Engineer: The target is an RNA polymerase sigma factor 70 region 4 type 2 domain-containing protein from Actinomycetes.

Target sequence: MDEPLLLAEEHRQVLDALARLTPRQREVLVLRYWSELTEAQIAEALGVSRGTVKSTASRALVTLEKLLEAAR

Starting nanobody, numbered sequentially along the chain: QVQLVESGGGLVQAGGSLRLSCTASGRVSSFFNMAWFRQAPGKEREFLATVNGIWDGSYYMDSVKGRFTISRDKGKNTVYLQMDSLKPEDTAVYYCTATRLFPSAEQYWGQGTQVTVSS

Co-folded model of the target and the binder:
């Protein structure tokens, strides 16, 4: 199996979905789920409130899931 | 599989600088965030900085903002941590990580490199 070819296709679908999120939504989503940071750490890193991180992550995840499902 | 190897640690006087390197020996796609953590004796592991592989955004904890800079090689197999204005409290073992959630959850850690800052 050619791993680079399969990875490139999944990569494009994820990148296309991420591009449809707002910049802040992308940042919060990636920091929360790729970097294993707590909401408090993300708030510190981005200079926003923890409540903002929580609400943004929730909306971003829902939107991303819809976009990835629709691409199938 | 990804194996990460840190290098560049050592002994340095307060106020000095070090540049850590972390080289991946496997495939590291743009889906991976590369990050640096550290752990001092008797303390919990501390996140320091991360760089995203998709848009190369970098993010820092307040304890290191303005003093540390994370960057990656254009070839994408190496991440760096430039550490300036070092303080004795920066003494720790520094670890490199690579983490992704898509297409599947994966996380890799290096073995660590010791940084010792003398007063």
């Amino acid at each position: 199996m050619d791993e680079p070819l399969l990875l490139a296709e999944e990569h494009r679908q994820v990148l296309d979905a991420l591009a449809r999120l707002t910049p802040r939504q992308r940042e919060v989503l990636v920091l929360r789920y790729w970097s294993e940071l707590t909401e408090a750490q993300i708030a510190e890193a981005l200079g926003v409130s923890r409540g903002t991180v929580k609400s943004t992550a929730s909306r971003a995840l829902v939107t991303l899931e819809k976009l990835l499902e629709a691409a199938r | 599989q990804v194996q990460l190897v840190e290098s560049g640690g050592g002994l340095v006087q307060a106020g000095g600088s070090l540049r850590l390197s972390c080289t991946a020996s496997g495939r590291v796609s743009s889906f991976f965030n590369m990050a640096w953590f550290r752990q001092a004796p008797g303390k919990e592991r501390e996140f320091l900085a991360t760089v995203n592989g998709i848009w190369d955004g970098s993010y820092y904890m307040d304890s290191v903002k303005g003093r540390f800079t994370i960057s990656r090689d254009k070839g994408k197999n190496t991440v760096y941590l430039q550490m300036d204005s070092l303080k004795p409290e920066d003494t720790a073992v520094y670890y490199c990580t690579a983490t992704r959630l898509f297409p599947s959850a994966e996380q890799y850690w290096g073995q660590g490199t010791q940084v010792t800052v003398s007063s």

Analyst: The structures and binding effects are all computed estimates, which only experiments could confirm.

Engineer: In what direction, if any, would R100T in the binder's CDR3 move binding?

Analyst: Upward, by prediction, so this variant becomes the incumbent, the design to beat. The starting nanobody cannot be placed reliably, so the old contacts of Arg100 are unknown. Thr100 only grazes target Trp34; shedding a long, charged side chain may matter more than that touch.

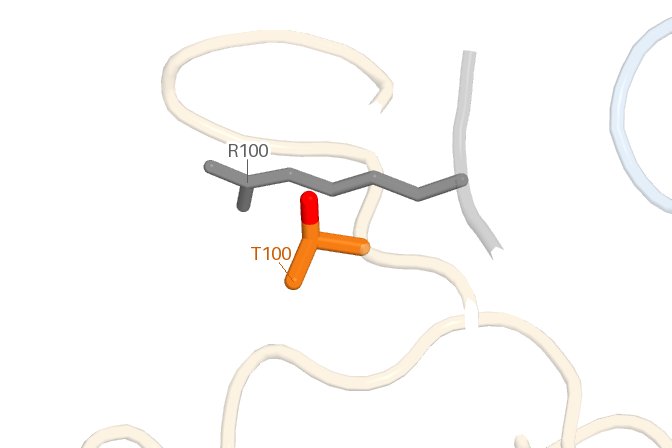
R100T, with the old binder overlaid on the new pose, the old side chain gray and the new orange; target residues, blue elsewhere, are too distant to draw. Only one of the repeated predictions is pictured each time, with dashes for its possible hydrogen bonds; some don't hold up in repeat predictions, and the text doesn't count them.

Engineer: True or false: P103L with Q107K, both in CDR3, would boost affinity.

Analyst: True, predicted affinity goes up, and both are kept. Pro103 only brushes target His11, whereas Leu103 rests against target Glu10 and Val14 and makes a backbone hydrogen bond to Glu10. Lys107 turns glutamine's faint contact with target Glu36 into a salt bridge. Binder Phe32 leaves target Val30, but either the new packing or the charge pair could outweigh that.

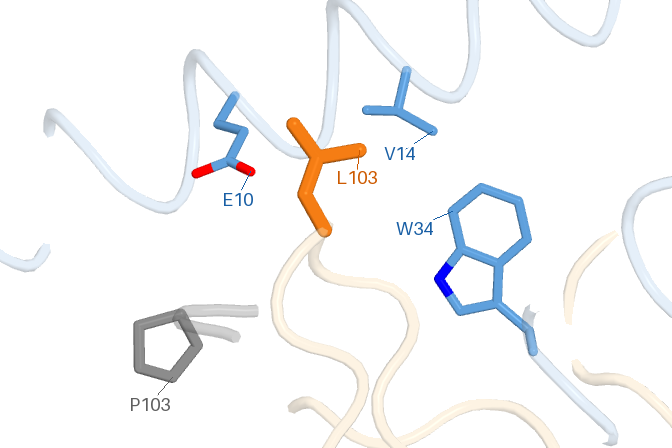
P103L, with the old binder overlaid on the new pose, beside target Glu10, Val14 and Trp34.

Engineer: True or false: the N33Y variant, altered in CDR1, binds less tightly than the incumbent.

Analyst: True, it is predicted to bind far less tightly, so Asn33 stays. That asparagine lightly touches target Val30, Trp34 and Ser35. With tyrosine, no dependable binding arrangement emerges, perhaps because the ring is too bulky for this spot.

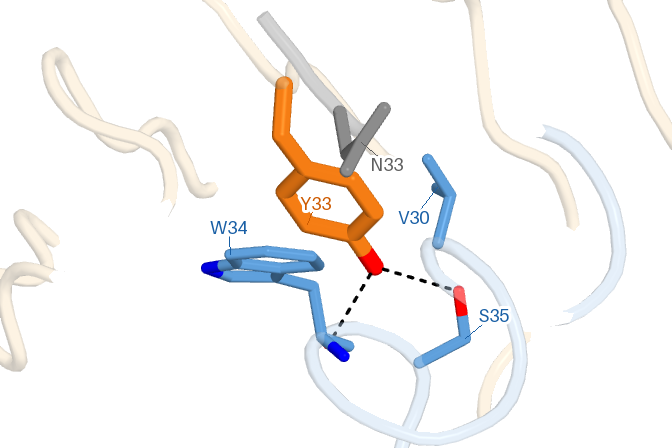
N33Y with target Val30, Trp34 and Ser35.

Engineer: Tell me whether W55R in CDR2 affects binding.

Analyst: It seems to: modelled binding weakens, and Trp55 remains. Its ring lies against target Arg26, Glu27 and Val30. Arginine forms a salt bridge with Glu27 but brings a positive charge near Arg26. Binder Ile54 also loses target Leu15, although binder Phe32 and Asn33 gain packing. Repulsion and lost aromatic surface probably outweigh the gains.

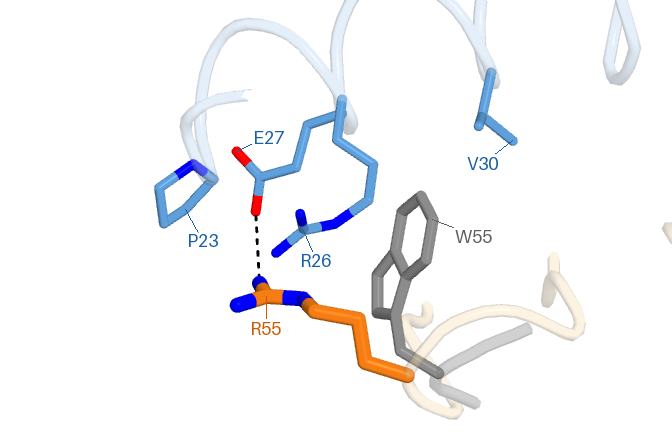
W55R with target Pro23, Arg26, Glu27 and Val30.

Engineer: Say whether I54L in CDR2 with L101V in CDR3 hurts or helps.

Analyst: Neither; predicted binding is about the same, and the incumbent stands. Binder position 54 shifts from target Leu15 to Leu18, while position 101 trades target Leu15 and Trp34 for His11 and Val14. Binder Phe32 picks up target Leu15, Leu18 and Val30, so the hydrophobic packing seems merely redistributed.

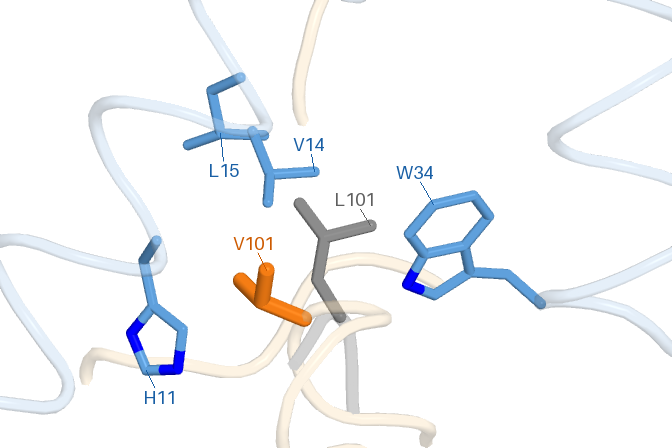
L101V with target His11, Val14, Leu15 and Trp34.

Engineer: Sort N33V in CDR1 with F102K in CDR3 into one of three bins: stronger binder, weaker binder, or no change.

Analyst: Stronger binder, as computed, and both join the incumbent. Val33 settles against target Trp34 and Ser35, which asparagine only skims. Lys102 preserves phenylalanine's contacts with target Leu7 and His11 and its backbone hydrogen bond to Trp34. Binder Thr50 gains a hydrogen bond to target Ser35, and binder Phe32 reaches target Leu18 and Val30. The fit looks closer, but the two replacements' effects cannot be separated.

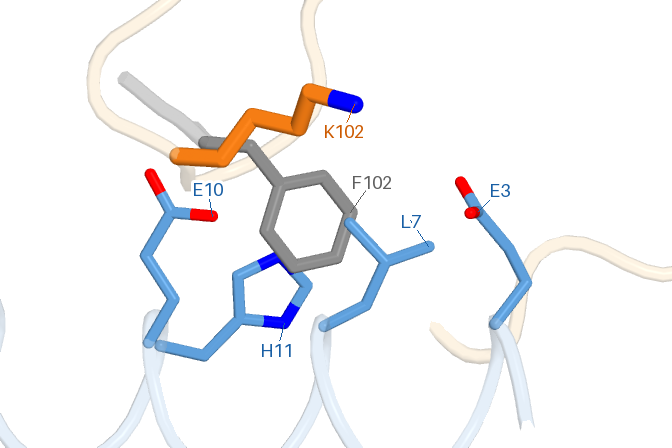
F102K with target Glu3, Leu7, Glu10 and His11.

Engineer: Which way, if any, would Y59W in CDR2 with L101E in CDR3 move binding?

Analyst: Downward in the prediction, so neither is kept. Trp59 retains tyrosine's hydrogen bond to target Glu27 but loses Leu46. Glu101 hydrogen-bonds to target His11 and, through the backbone, Trp34, yet gives up leucine's packing against Val14 and Trp34. Placing a charge on this largely nonpolar patch may be costly, as may the lost packing at 59.

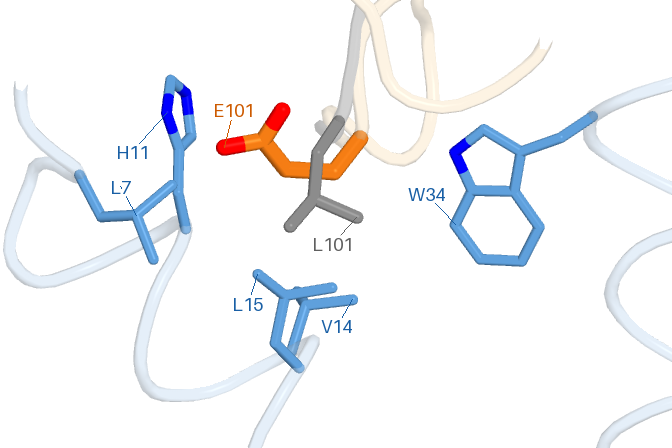
L101E with target His11, Val14, Leu15 and Trp34.

Engineer: True or false: Y59I in CDR2 with K107V in CDR3 would raise affinity.

Analyst: False; predicted affinity falls sharply, and the incumbent holds. Ile59 contacts target Leu31, Ala45 and Leu46 but cannot make tyrosine's hydrogen bond to Glu27. Val107 touches target Glu36 without lysine's salt bridge. Binder Thr50 and Asp62 also lose their hydrogen bonds to target Ser35 and Glu44. Nonpolar contact apparently cannot replace these polar links.

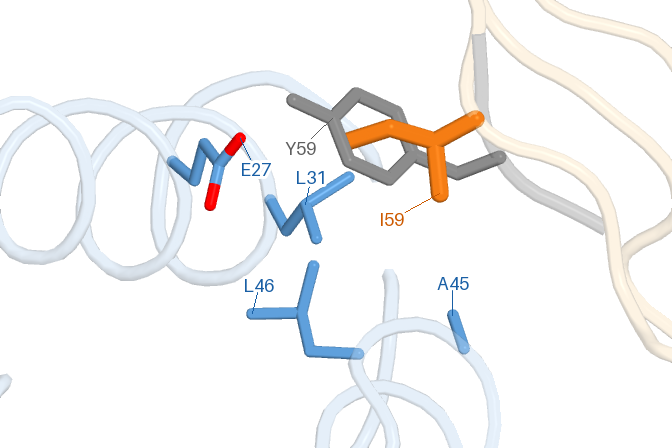
Y59I with target Glu27, Leu31, Ala45 and Leu46.

Engineer: True or false: the variant with I54T and Y59M, both in CDR2, binds less tightly than the incumbent.

Analyst: True, modelled binding is much weaker, and both are dropped. The smaller, more polar Thr54 hardly reaches target Leu15, where isoleucine packs. Met59 contacts target Leu31 and Ala45 but loses Glu27 and Leu46. The missing hydrogen bond is again a suspect, though position 54 may share the blame.

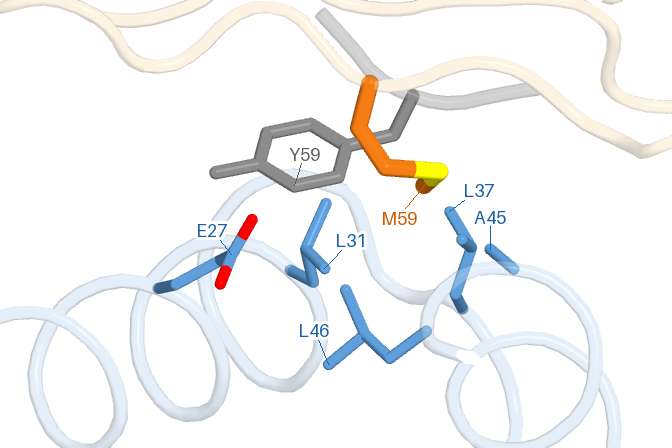
Y59M with target Glu27, Leu31, Ala45 and Leu46.

Engineer: Tell me whether K102R in CDR3 affects binding.

Analyst: It doesn't appear to in the prediction, so Lys102 stays. Arginine loses the contact with target His11 but keeps Leu7 and the backbone hydrogen bond to Trp34. Phenylalanine makes that bond too, which suggests some freedom in the side chain here.

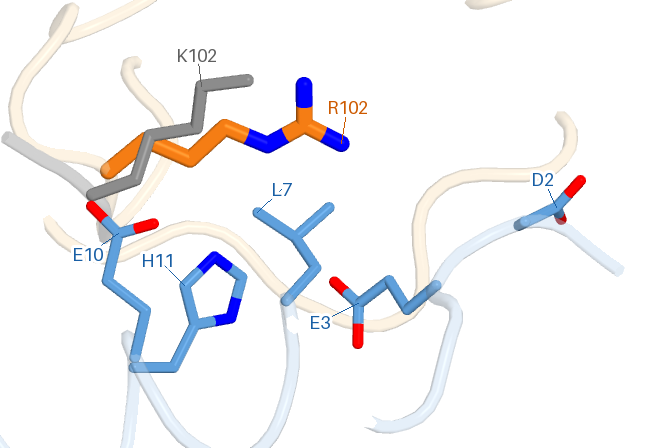
K102R with target Glu3, Leu7, Glu10 and His11.

Engineer: Say whether F31I in CDR1 with A105P in CDR3 hurts or helps.

Analyst: The pair helps predicted binding, and both carry forward. Neither residue at 31 has a lasting target contact, and Pro105 lies against target Trp34 as alanine does, so local contacts don't explain the gain. Elsewhere, binder Arg27 gains a salt bridge with target Glu3, and binder Thr50 and Trp55 add packing against target Ser35 and Leu15 respectively, while binder Leu101 leaves Trp34. Proline might stiffen the loop, but that is conjecture.

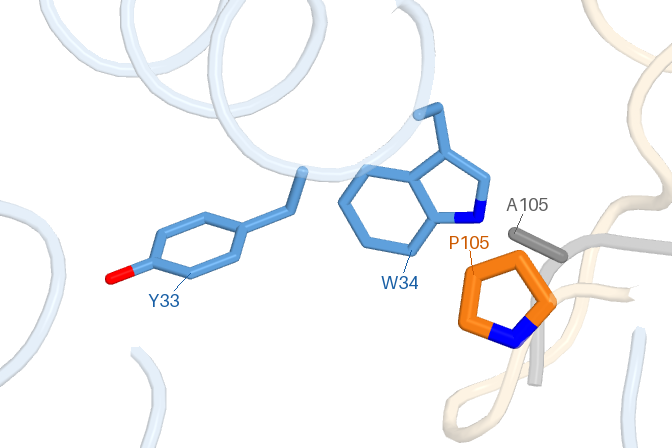
A105P with target Tyr33 and Trp34.

Engineer: Where does I54V in CDR2 with L101I in CDR3 belong: stronger binder, weaker binder, or no change?

Analyst: No change is predicted, and the incumbent remains. The shorter Val54 keeps only a slight touch on target Leu15. Ile101 holds leucine's contacts with target His11, Val14 and Leu15 and adds Trp34. A small loss and a small gain may cancel.

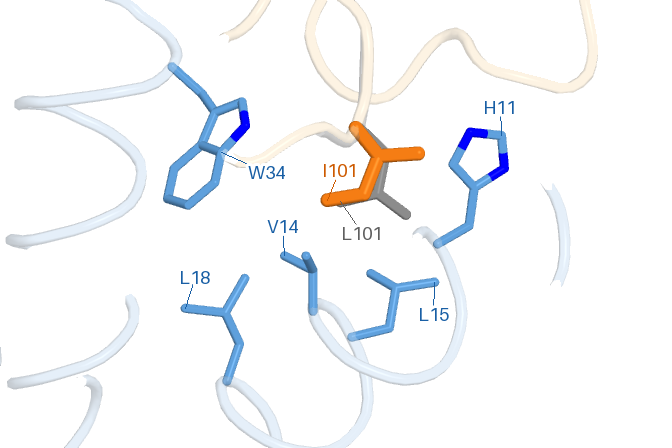
L101I with target His11, Val14, Leu15, Leu18 and Trp34.

Engineer: In what direction, if any, would R27V with V33Y, both in CDR1, move binding?

Analyst: Steeply downward, as modelled, so both are discarded. Binder Val27 cannot keep arginine's salt bridge with target Glu3. Binder Tyr33 meets target Val30 instead of Trp34 and Ser35, and binder Thr50 loses its hold on Ser35. This echoes N33Y and suggests crowding, although the lost charge pair may contribute.

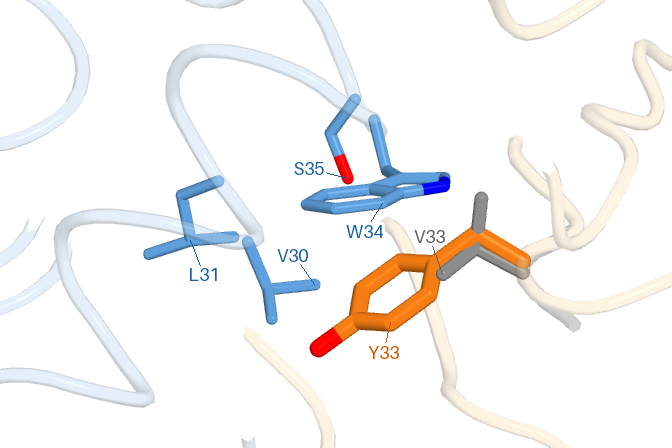
V33Y with target Val30, Leu31, Trp34 and Ser35.

Engineer: True or false: F32L in CDR1 with L101I in CDR3 would boost affinity.

Analyst: False; computed affinity stays level, and neither is adopted. Leu32 gives up phenylalanine's packing against target Leu18, Val30 and Trp34. Ile101 trades packing along the target's helix for Trp34 and a backbone hydrogen bond to His11. Binder Trp55 moves from target Leu15 and Leu18 to Glu27 and Val30, so rearrangement may compensate.

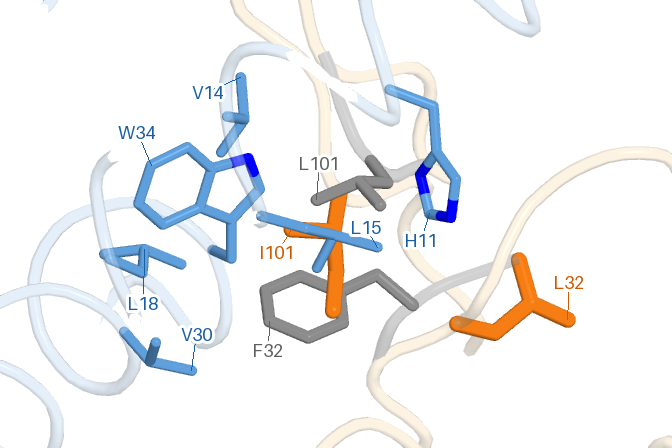
L101I and F32L with target His11, Val14, Leu15, Leu18, Val30 and Trp34.

Engineer: True or false: V33A in CDR1 with T100Y in CDR3 gives looser binding than the incumbent's.

Analyst: True, far looser by prediction, so neither stays. Ala33 loses valine's packing and scarcely reaches target Ser35. Tyr100 only grazes target Trp34, without threonine's backbone hydrogen bond. Binder Thr50 also loses Ser35, and binder Phe32 loses target Leu18. Too little bulk at 33, too much at 100, or both could be responsible.

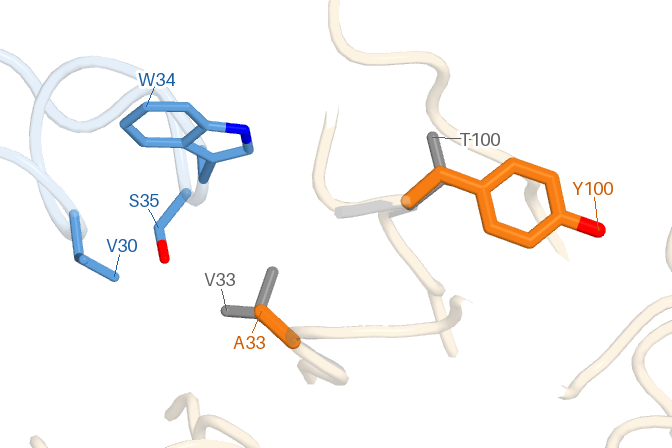
V33A and T100Y with target Val30, Trp34 and Ser35.

Engineer: Tell me whether L103D in CDR3 affects binding.

Analyst: It seems to: predicted binding weakens, and Leu103 is retained. Leucine sits against target Val14 and Leu68, with a backbone hydrogen bond to Glu10. Aspartate loses these contacts and puts a negative charge near Glu10, which probably repels it. Binder Arg27 also loses its salt bridge, and binder Lys102 its backbone bond to target Trp34.

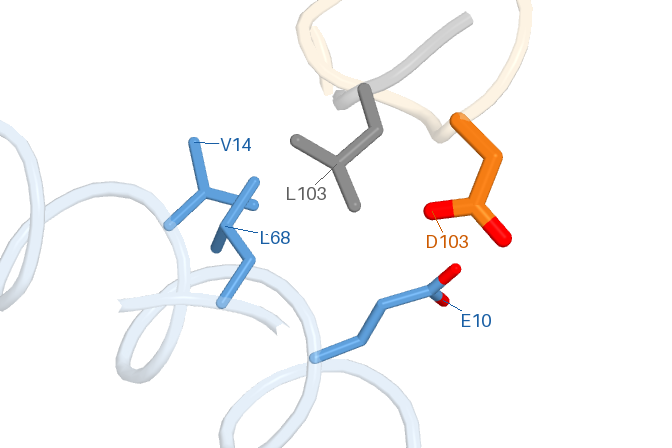
L103D with target Glu10, Val14 and Leu68.

Engineer: Which design comes out best overall?

Analyst: The incumbent carrying F31I, N33V, R100T, F102K, P103L, A105P and Q107K. It is predicted to bind far better than the start, with a confidently modelled interface.

Its sequence: QVQLVESGGGLVQAGGSLRLSCTASGRVSSIFVMAWFRQAPGKEREFLATVNGIWDGSYYMDSVKGRFTISRDKGKNTVYLQMDSLKPEDTAVYYCTATTLKLSPEKYWGQGTQVTVSS

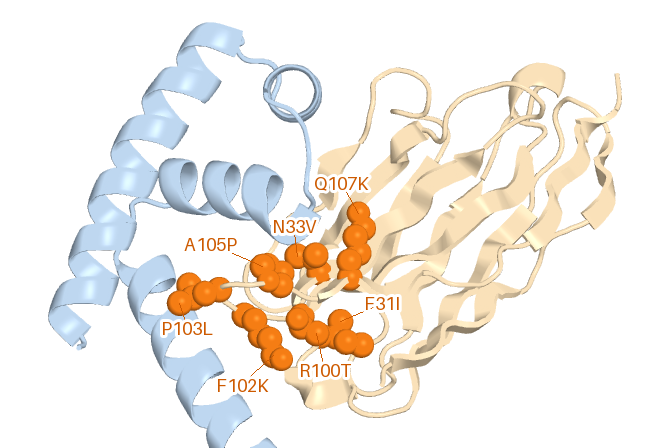
The whole final complex, target pale blue and binder pale orange, with side chains that differ from the start as orange spheres.

Engineer: What does this target want from a binder?

Analyst: The predictions favor a close fit around target Trp34 and Ser35, supplied by compact binder residues: Val33, Thr50, Thr99, Thr100 and Pro105. They favor hydrophobic side chains at binder positions 54, 55, 101 and 103, covering the target helix that bears Val14, Leu15 and Leu18. Conservative nonpolar swaps at 32, 54 and 101 are tolerated in the pairings tried, as is arginine at 102.

Around that core, the favored design matches target acids: binder Tyr59 hydrogen-bonds to Glu27 while touching target Leu31 and Leu46, and binder Lys107 and Arg27 pair with Glu36 and Glu3. Framework Phe47, Met61 and Asp62 extend the contact to target Leu37 and the helix around Glu44.

The predictions disfavor tyrosine at binder position 33, arginine at 55 and aspartate at 103. On the less certain evidence of paired replacements, they also argue against alanine at 33, bulk at 100, an acid at 101, replacing Tyr59, or removing either salt bridge.